Study Questions on a Minibinder for a Pentraxin Family Member

The surface this binder covers is a mixed one. Strands of the target offer nonpolar and aromatic side chains, while the loops around them carry acidic residues on one side and a cluster of lysines on another. The target is a pentraxin family member from a monotreme, and the binder is a minibinder of 63 residues whose contacts come from two helices. The structures and binding outcomes discussed here are all computed by a structure prediction model; none has been measured.

Target sequence: MEILLPLLLLSVASSTAVQEAINLGGKVFIFPRTSSDSYVTLSPQLDKALRNLTVCLRAYSDLNRPYSLFSLATQGNSNDVLLFKEAGSAVFSVSIGGETVYYTVKETYPAPRQYCFTWESASGLVQLFLDGNPLVRKGLQKGYSVSRGARIILGQDQDSWGGGFKEKKSFVGEIGDVFMWDSVLTLDQIRAVDSGGITSPNFLNWYEMTYEEKGSVVTAPHMWY

Starting binder sequence: MSDEEIREEHARYQRLLAAARRALQSLLDDDDGNPSKEDRQRKKFLRPLIAEYEDIDYDLRNA

In the starting pose, F45 on the binder's second helix packs against the target's V91 and Y102. Nearby, binder R42 lies over the target's F84 and E86 and forms a salt bridge with E86. Other charged pairs surround this core: binder K37 with target E99, binder D39 with target K169, binder D30 with target K168, and binder R15 with target E107. This starting design is the first baseline. Each candidate is compared with the baseline of its moment, and replaces it only if it is predicted to bind better.

True or false: compared with the baseline, A19→V changes binding to the target very little.

False; binding is predicted to deteriorate, so the baseline stays. A19 is on the binder's first helix, where it lightly touches the target's N64, A87 and G88. With valine, the model settles on no clear placement. Valine is larger and still nonpolar, but without a reliable pose the contacts do not show why it loses.

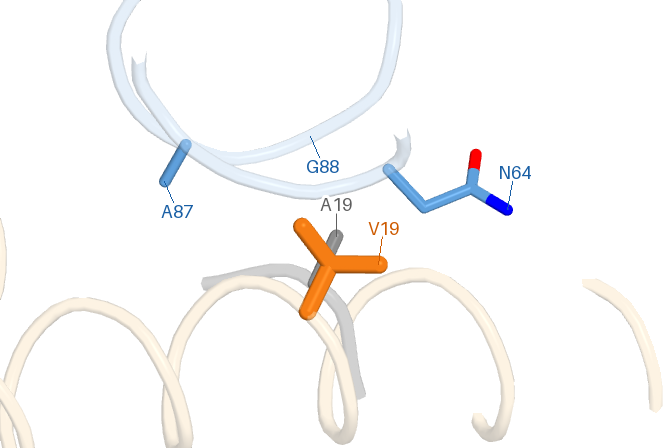
Close-up of A19→V, with the old side chain in gray, the new one in orange and the target's N64, A87 and G88 in blue. Throughout, dashed lines are the polar contacts of just the one model drawn; a bond that most other predictions lack is treated as absent in the text.

Is binding to the target preserved, improved, or reduced following A20→N?

Reduced, according to the prediction, and the baseline is kept. A20, also on the first helix, makes only a slight contact with the target's A87. The asparagine candidate has no dependable pose. A likely reason is that a larger, polar side chain suits a place beside a small nonpolar alanine poorly.

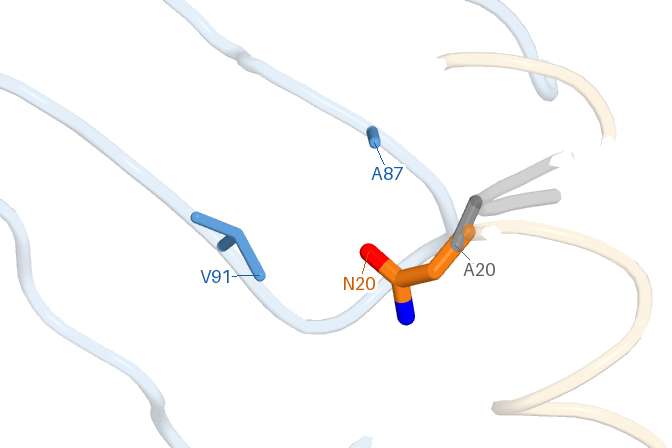
Close-up of A20→N, with the target's A87 and V91 drawn.

What would you expect if P35→L were applied to the binder and then tested against the target?

Expect stronger binding, as the model sees it; this candidate becomes the new baseline. P35 sits in the loop between the helices and has no steady contact with the target, and neither does L35. The contacts therefore do not explain the gain. An effect on the binder's own loop is possible, but that is only a guess.

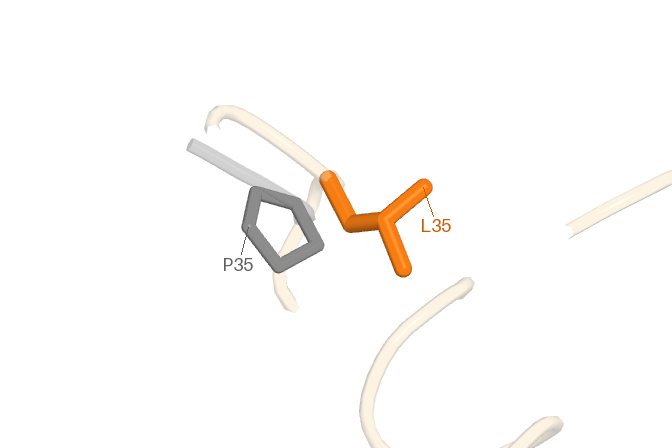
Close-up of P35→L, where no target residue is close enough to be drawn.

True or false: on the baseline that now carries L35, R42→F changes binding very little.

False; binding is predicted to deteriorate greatly, and the replacement is dropped. R42, on the second helix, packs on the target's F84 and E86 and pairs its positive charge with E86, while its backbone hydrogen-bonds to Y102. It does this despite having the like-charged K169 close by. Phenylalanine could still offer a nonpolar surface, but it cannot form the salt bridge, which probably accounts for much of the loss. No trustworthy pose shows where F42 goes.

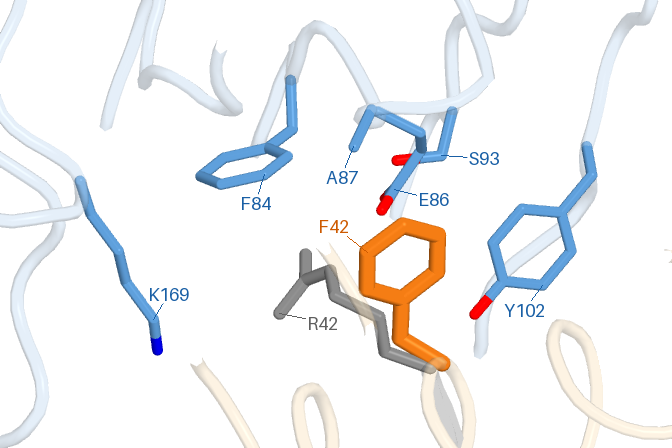
Close-up of R42→F, the variant laid onto the earlier design's pose, with the target's F84, E86, A87, S93, Y102 and K169 drawn.

Is binding preserved, improved, or reduced following F45→N?

Reduced, and by a wide margin in the prediction; the baseline is unchanged. F45 packs on the target's V91 and Y102, one aliphatic and one aromatic. Asparagine is smaller and polar, so it presumably gives up the nonpolar contact this spot relies on. The model finds no convincing pose for it.

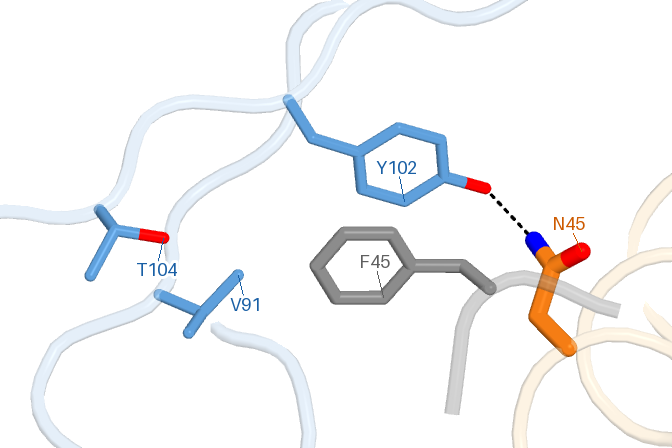
Close-up of F45→N, with the target's V91, Y102 and T104 drawn.

What would you expect if the same position received a nonpolar residue instead, F45→L?

Expect much weaker binding, the model suggests; phenylalanine stays in the baseline. Leucine keeps the nonpolar character but lacks the aromatic ring that lies against the target's V91 and Y102. Since both asparagine and leucine fail here, the ring itself seems to matter, although the leucine candidate has no clear pose to confirm it.

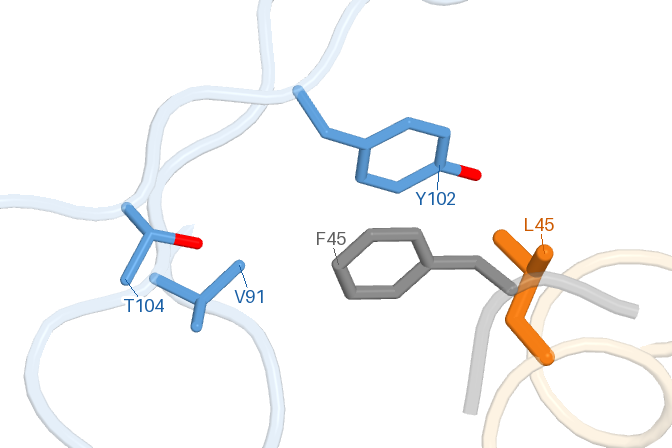
Close-up of F45→L, with the target's V91, Y102 and T104 drawn.

True or false: L49→I, a swap between two side chains of equal size, changes binding very little.

False; the prediction is a large deterioration, and the baseline holds. L49 lies further along the second helix and only grazes the target's V91. The two residues differ in shape, not in size or polarity, and the isoleucine candidate has no firm pose. So slight a contact does not explain so large a loss.

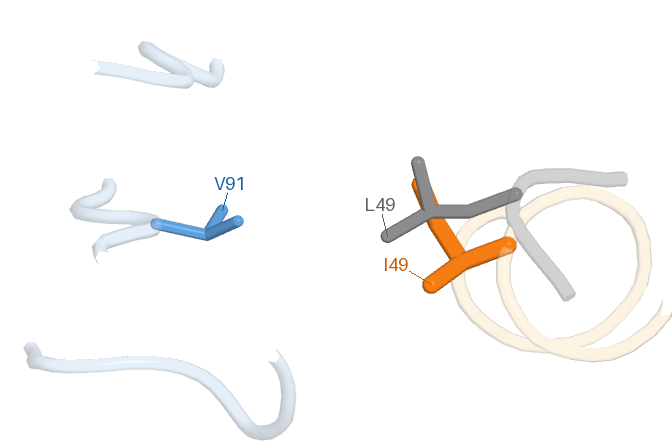
Close-up of L49→I, with the target's V91 drawn.

Is binding preserved, improved, or reduced following D30→N?

Reduced, with a large predicted loss, so D30 remains. This aspartate, near the end of the first helix, forms a salt bridge with the target's K168. Asparagine is nearly the same size but has no charge, which points to the lost charge pairing as the likely cause. The pose of N30 is itself uncertain.

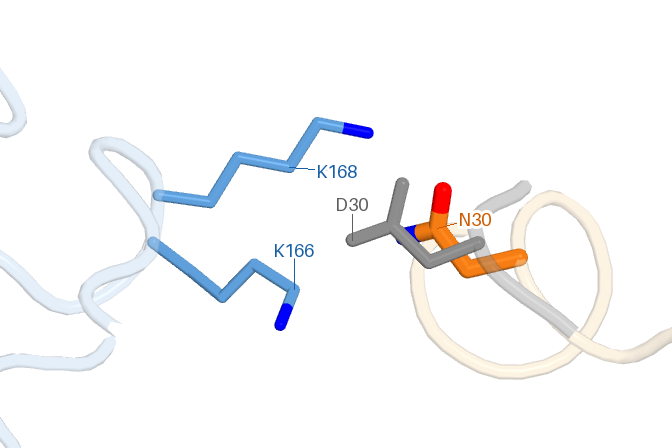
Close-up of D30→N, with the target's K166 and K168 drawn.

What would you expect if the neighboring replacement, D29→M, were tested against the target?

Expect weaker binding, on the model's evidence; the baseline does not change. D29 has only a light contact with the target's K168, and M29 has no steady contact with the target at all. Methionine removes a negative charge close to a lysine, which may be why the candidate falls behind.

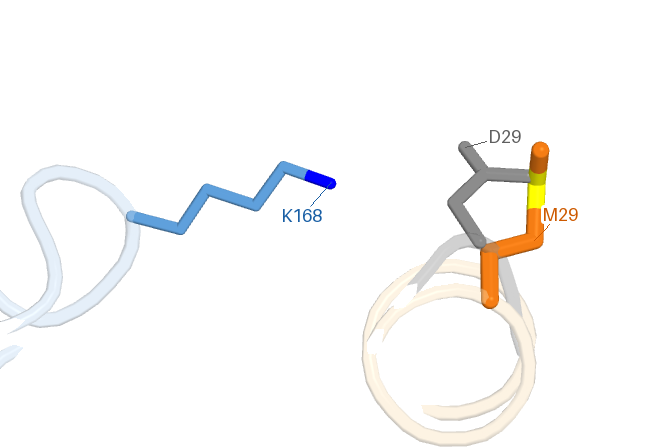
Close-up of D29→M, with the target's K168 drawn.

True or false: E38→A changes binding to the target very little.

False; binding is predicted to deteriorate, and E38 is kept. On the second helix, E38 hydrogen-bonds to and packs on the target's N79, though the like-charged D157 and D159 are near. A38 only brushes N79. Binder Q41 also shifts, gaining a hydrogen bond to target E99 and losing one to the backbone of T100. Alanine removes the unfavorable charge, but it is probably too short to keep a useful contact.

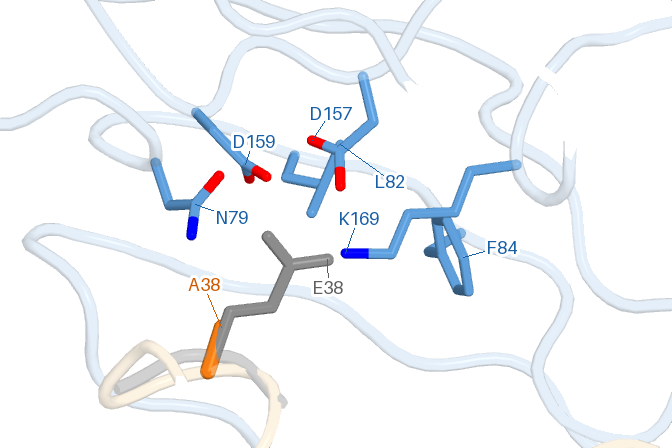
Close-up of E38→A, with the target's N79, L82, F84, D157, D159 and K169 drawn.

Is binding preserved, improved, or reduced when A19→V is tried again, now on the baseline with L35?

Improved, by the model's reckoning, and V19 joins L35 in the baseline. Here A19 packs on the target's G88, whereas V19 packs on N64 and A87. Elsewhere, binder R12 gains a hydrogen bond to target S89 and a salt bridge with E107, replacing the one R15 had made, and L16 now packs on G88. Valine's extra nonpolar surface may help. Yet the same replacement was predicted to lose when position 35 was proline, and the contacts do not say why the loop matters.

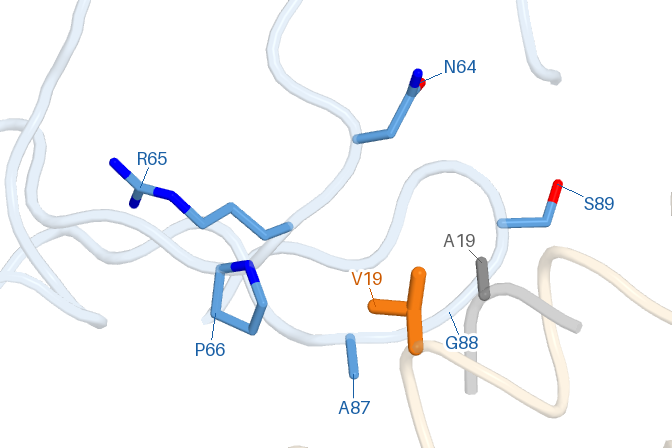
Close-up of A19→V, with the target's N64, R65, P66, A87, G88 and S89 drawn.

What would you expect if Y53→E were applied to this baseline?

Expect far weaker binding, if the model is right; Y53 stays. Toward the end of the second helix, this tyrosine packs on the target's G88 and hydrogen-bonds to the backbone of S89. Glutamate is charged and has no aromatic ring, so it probably cannot replace that combination of packing and hydrogen bonding. Its pose is not resolved with any confidence.

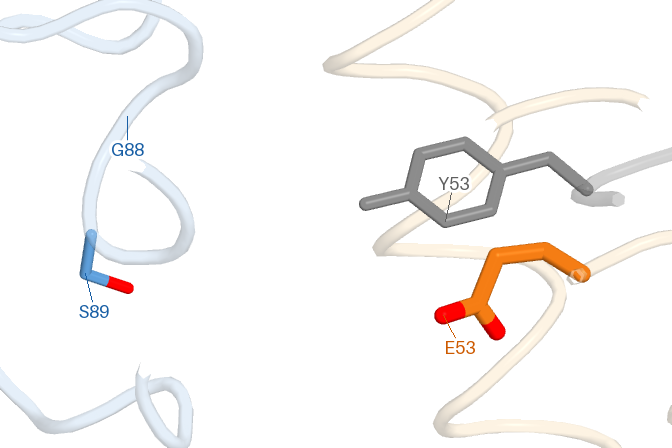
Close-up of Y53→E, with the target's G88 and S89 drawn.

True or false: Q41→E, which exchanges a neutral side chain for a charged one of similar size, changes binding very little.

False; a large deterioration is predicted, and the baseline stands. Q41 hydrogen-bonds to the backbone of the target's G98 and T100 and packs on E99. E41 loses all of this and keeps only a faint contact with Y102. Repulsion between the new negative charge and the target's E99 is a reasonable explanation.

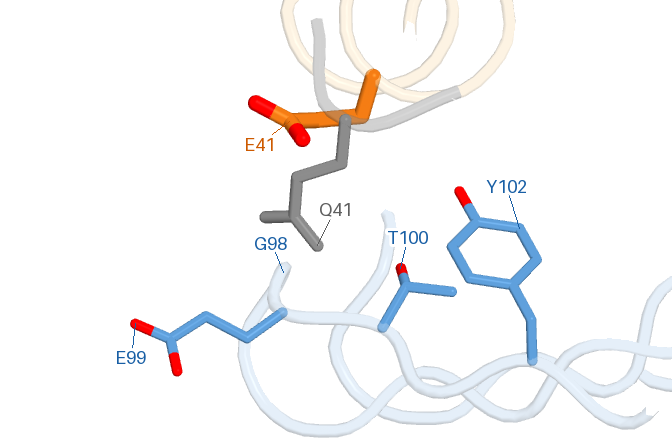
Close-up of Q41→E, with the target's G98, E99, T100 and Y102 drawn.

Is binding preserved, improved, or reduced following E38→H?

Preserved, as far as the model can tell; with no gain, the baseline keeps E38. H38 still packs on the target's N79 and L82, adds F84, and hydrogen-bonds to D157, which had been an uncomfortable neighbor for glutamate. Binder A23 and S36 also gain contacts, with target P66 and D159 respectively. Against that, R12 loses its hydrogen bond to S89 and Q41 loses one to the backbone of T100. The gains and losses may roughly cancel.

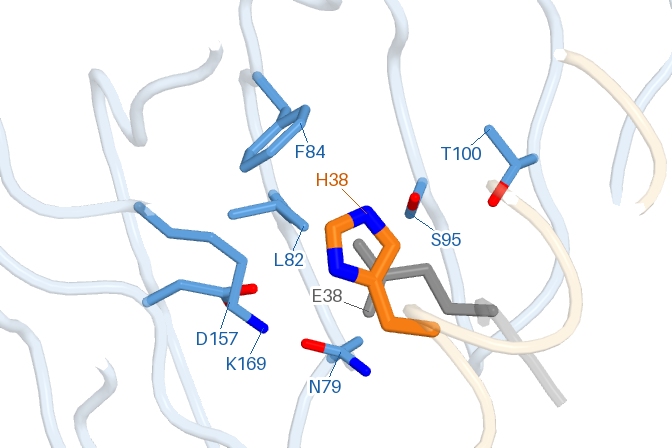
Close-up of E38→H, with the target's N79, L82, F84, S95, T100, D157 and K169 drawn.

What would you expect if E38→V were applied to the binder and then tested against the target?

Expect much stronger binding, the prediction says; V38 enters the baseline. E38 hydrogen-bonds to N79 and packs on N79 and L82, with D157 close by. V38 gives up the hydrogen bond and the L82 contact, and packs on N79 and G98 instead. The backbone of Q41 gains a hydrogen bond to target Y102, while K37 no longer packs on G98. Valine probably helps by removing the negative charge near D157 while keeping more nonpolar bulk than alanine.

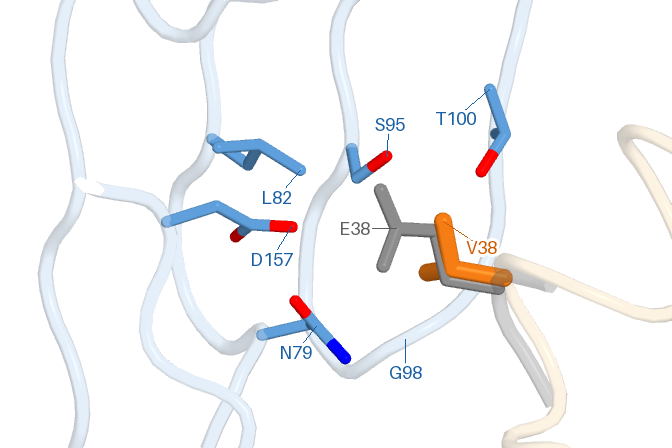
Close-up of E38→V, with the target's N79, L82, S95, G98, T100 and D157 drawn.

The best design overall is therefore the one that combines P35→L+A19→V+E38→V, and it is predicted to bind far better than the starting design.

Final binder sequence: MSDEEIREEHARYQRLLAVARRALQSLLDDDDGNLSKVDRQRKKFLRPLIAEYEDIDYDLRNA

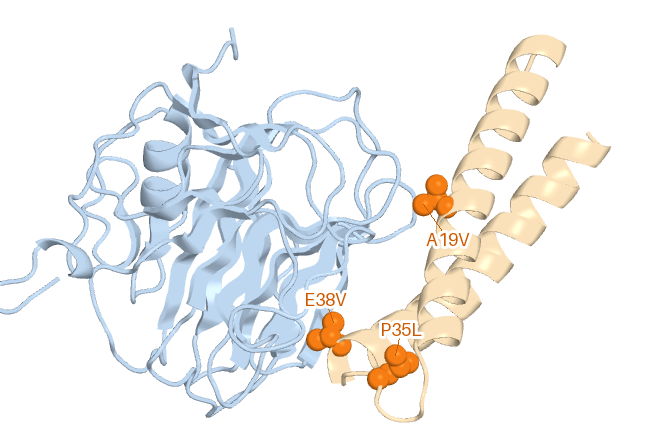
The whole final complex, with the target in pale blue, the binder in pale orange and the side chains that differ from the start as orange spheres.

What, then, does this target want from a binder? The predictions favor an aromatic anchor at position 45, against the target's V91 and Y102, since neither leucine nor asparagine serves there. They favor tyrosine at 53, beside G88 and S89, and arginine at 42, where its charge meets E86. Position 41 calls for a neutral hydrogen-bonding side chain such as glutamine, and a negative charge next to E99 is best avoided. Near the target's lysines the rule reverses: keep the acid at 30, and preferably at 29 as well.

At 38, a medium-sized nonpolar residue does best: valine leads, histidine merely matches glutamate, and alanine falls short, though alanine was tried before V19 was present. Valine at 19 is favored only together with leucine at 35, and how the two cooperate is unknown. Polar asparagine at 20 and isoleucine at 49 are also best avoided, the latter for reasons the contacts leave open. Binder R12, K37 and D39 form salt bridges with target E107, E99 and K169 in the final model, but no replacement tested them, so their importance remains an expectation.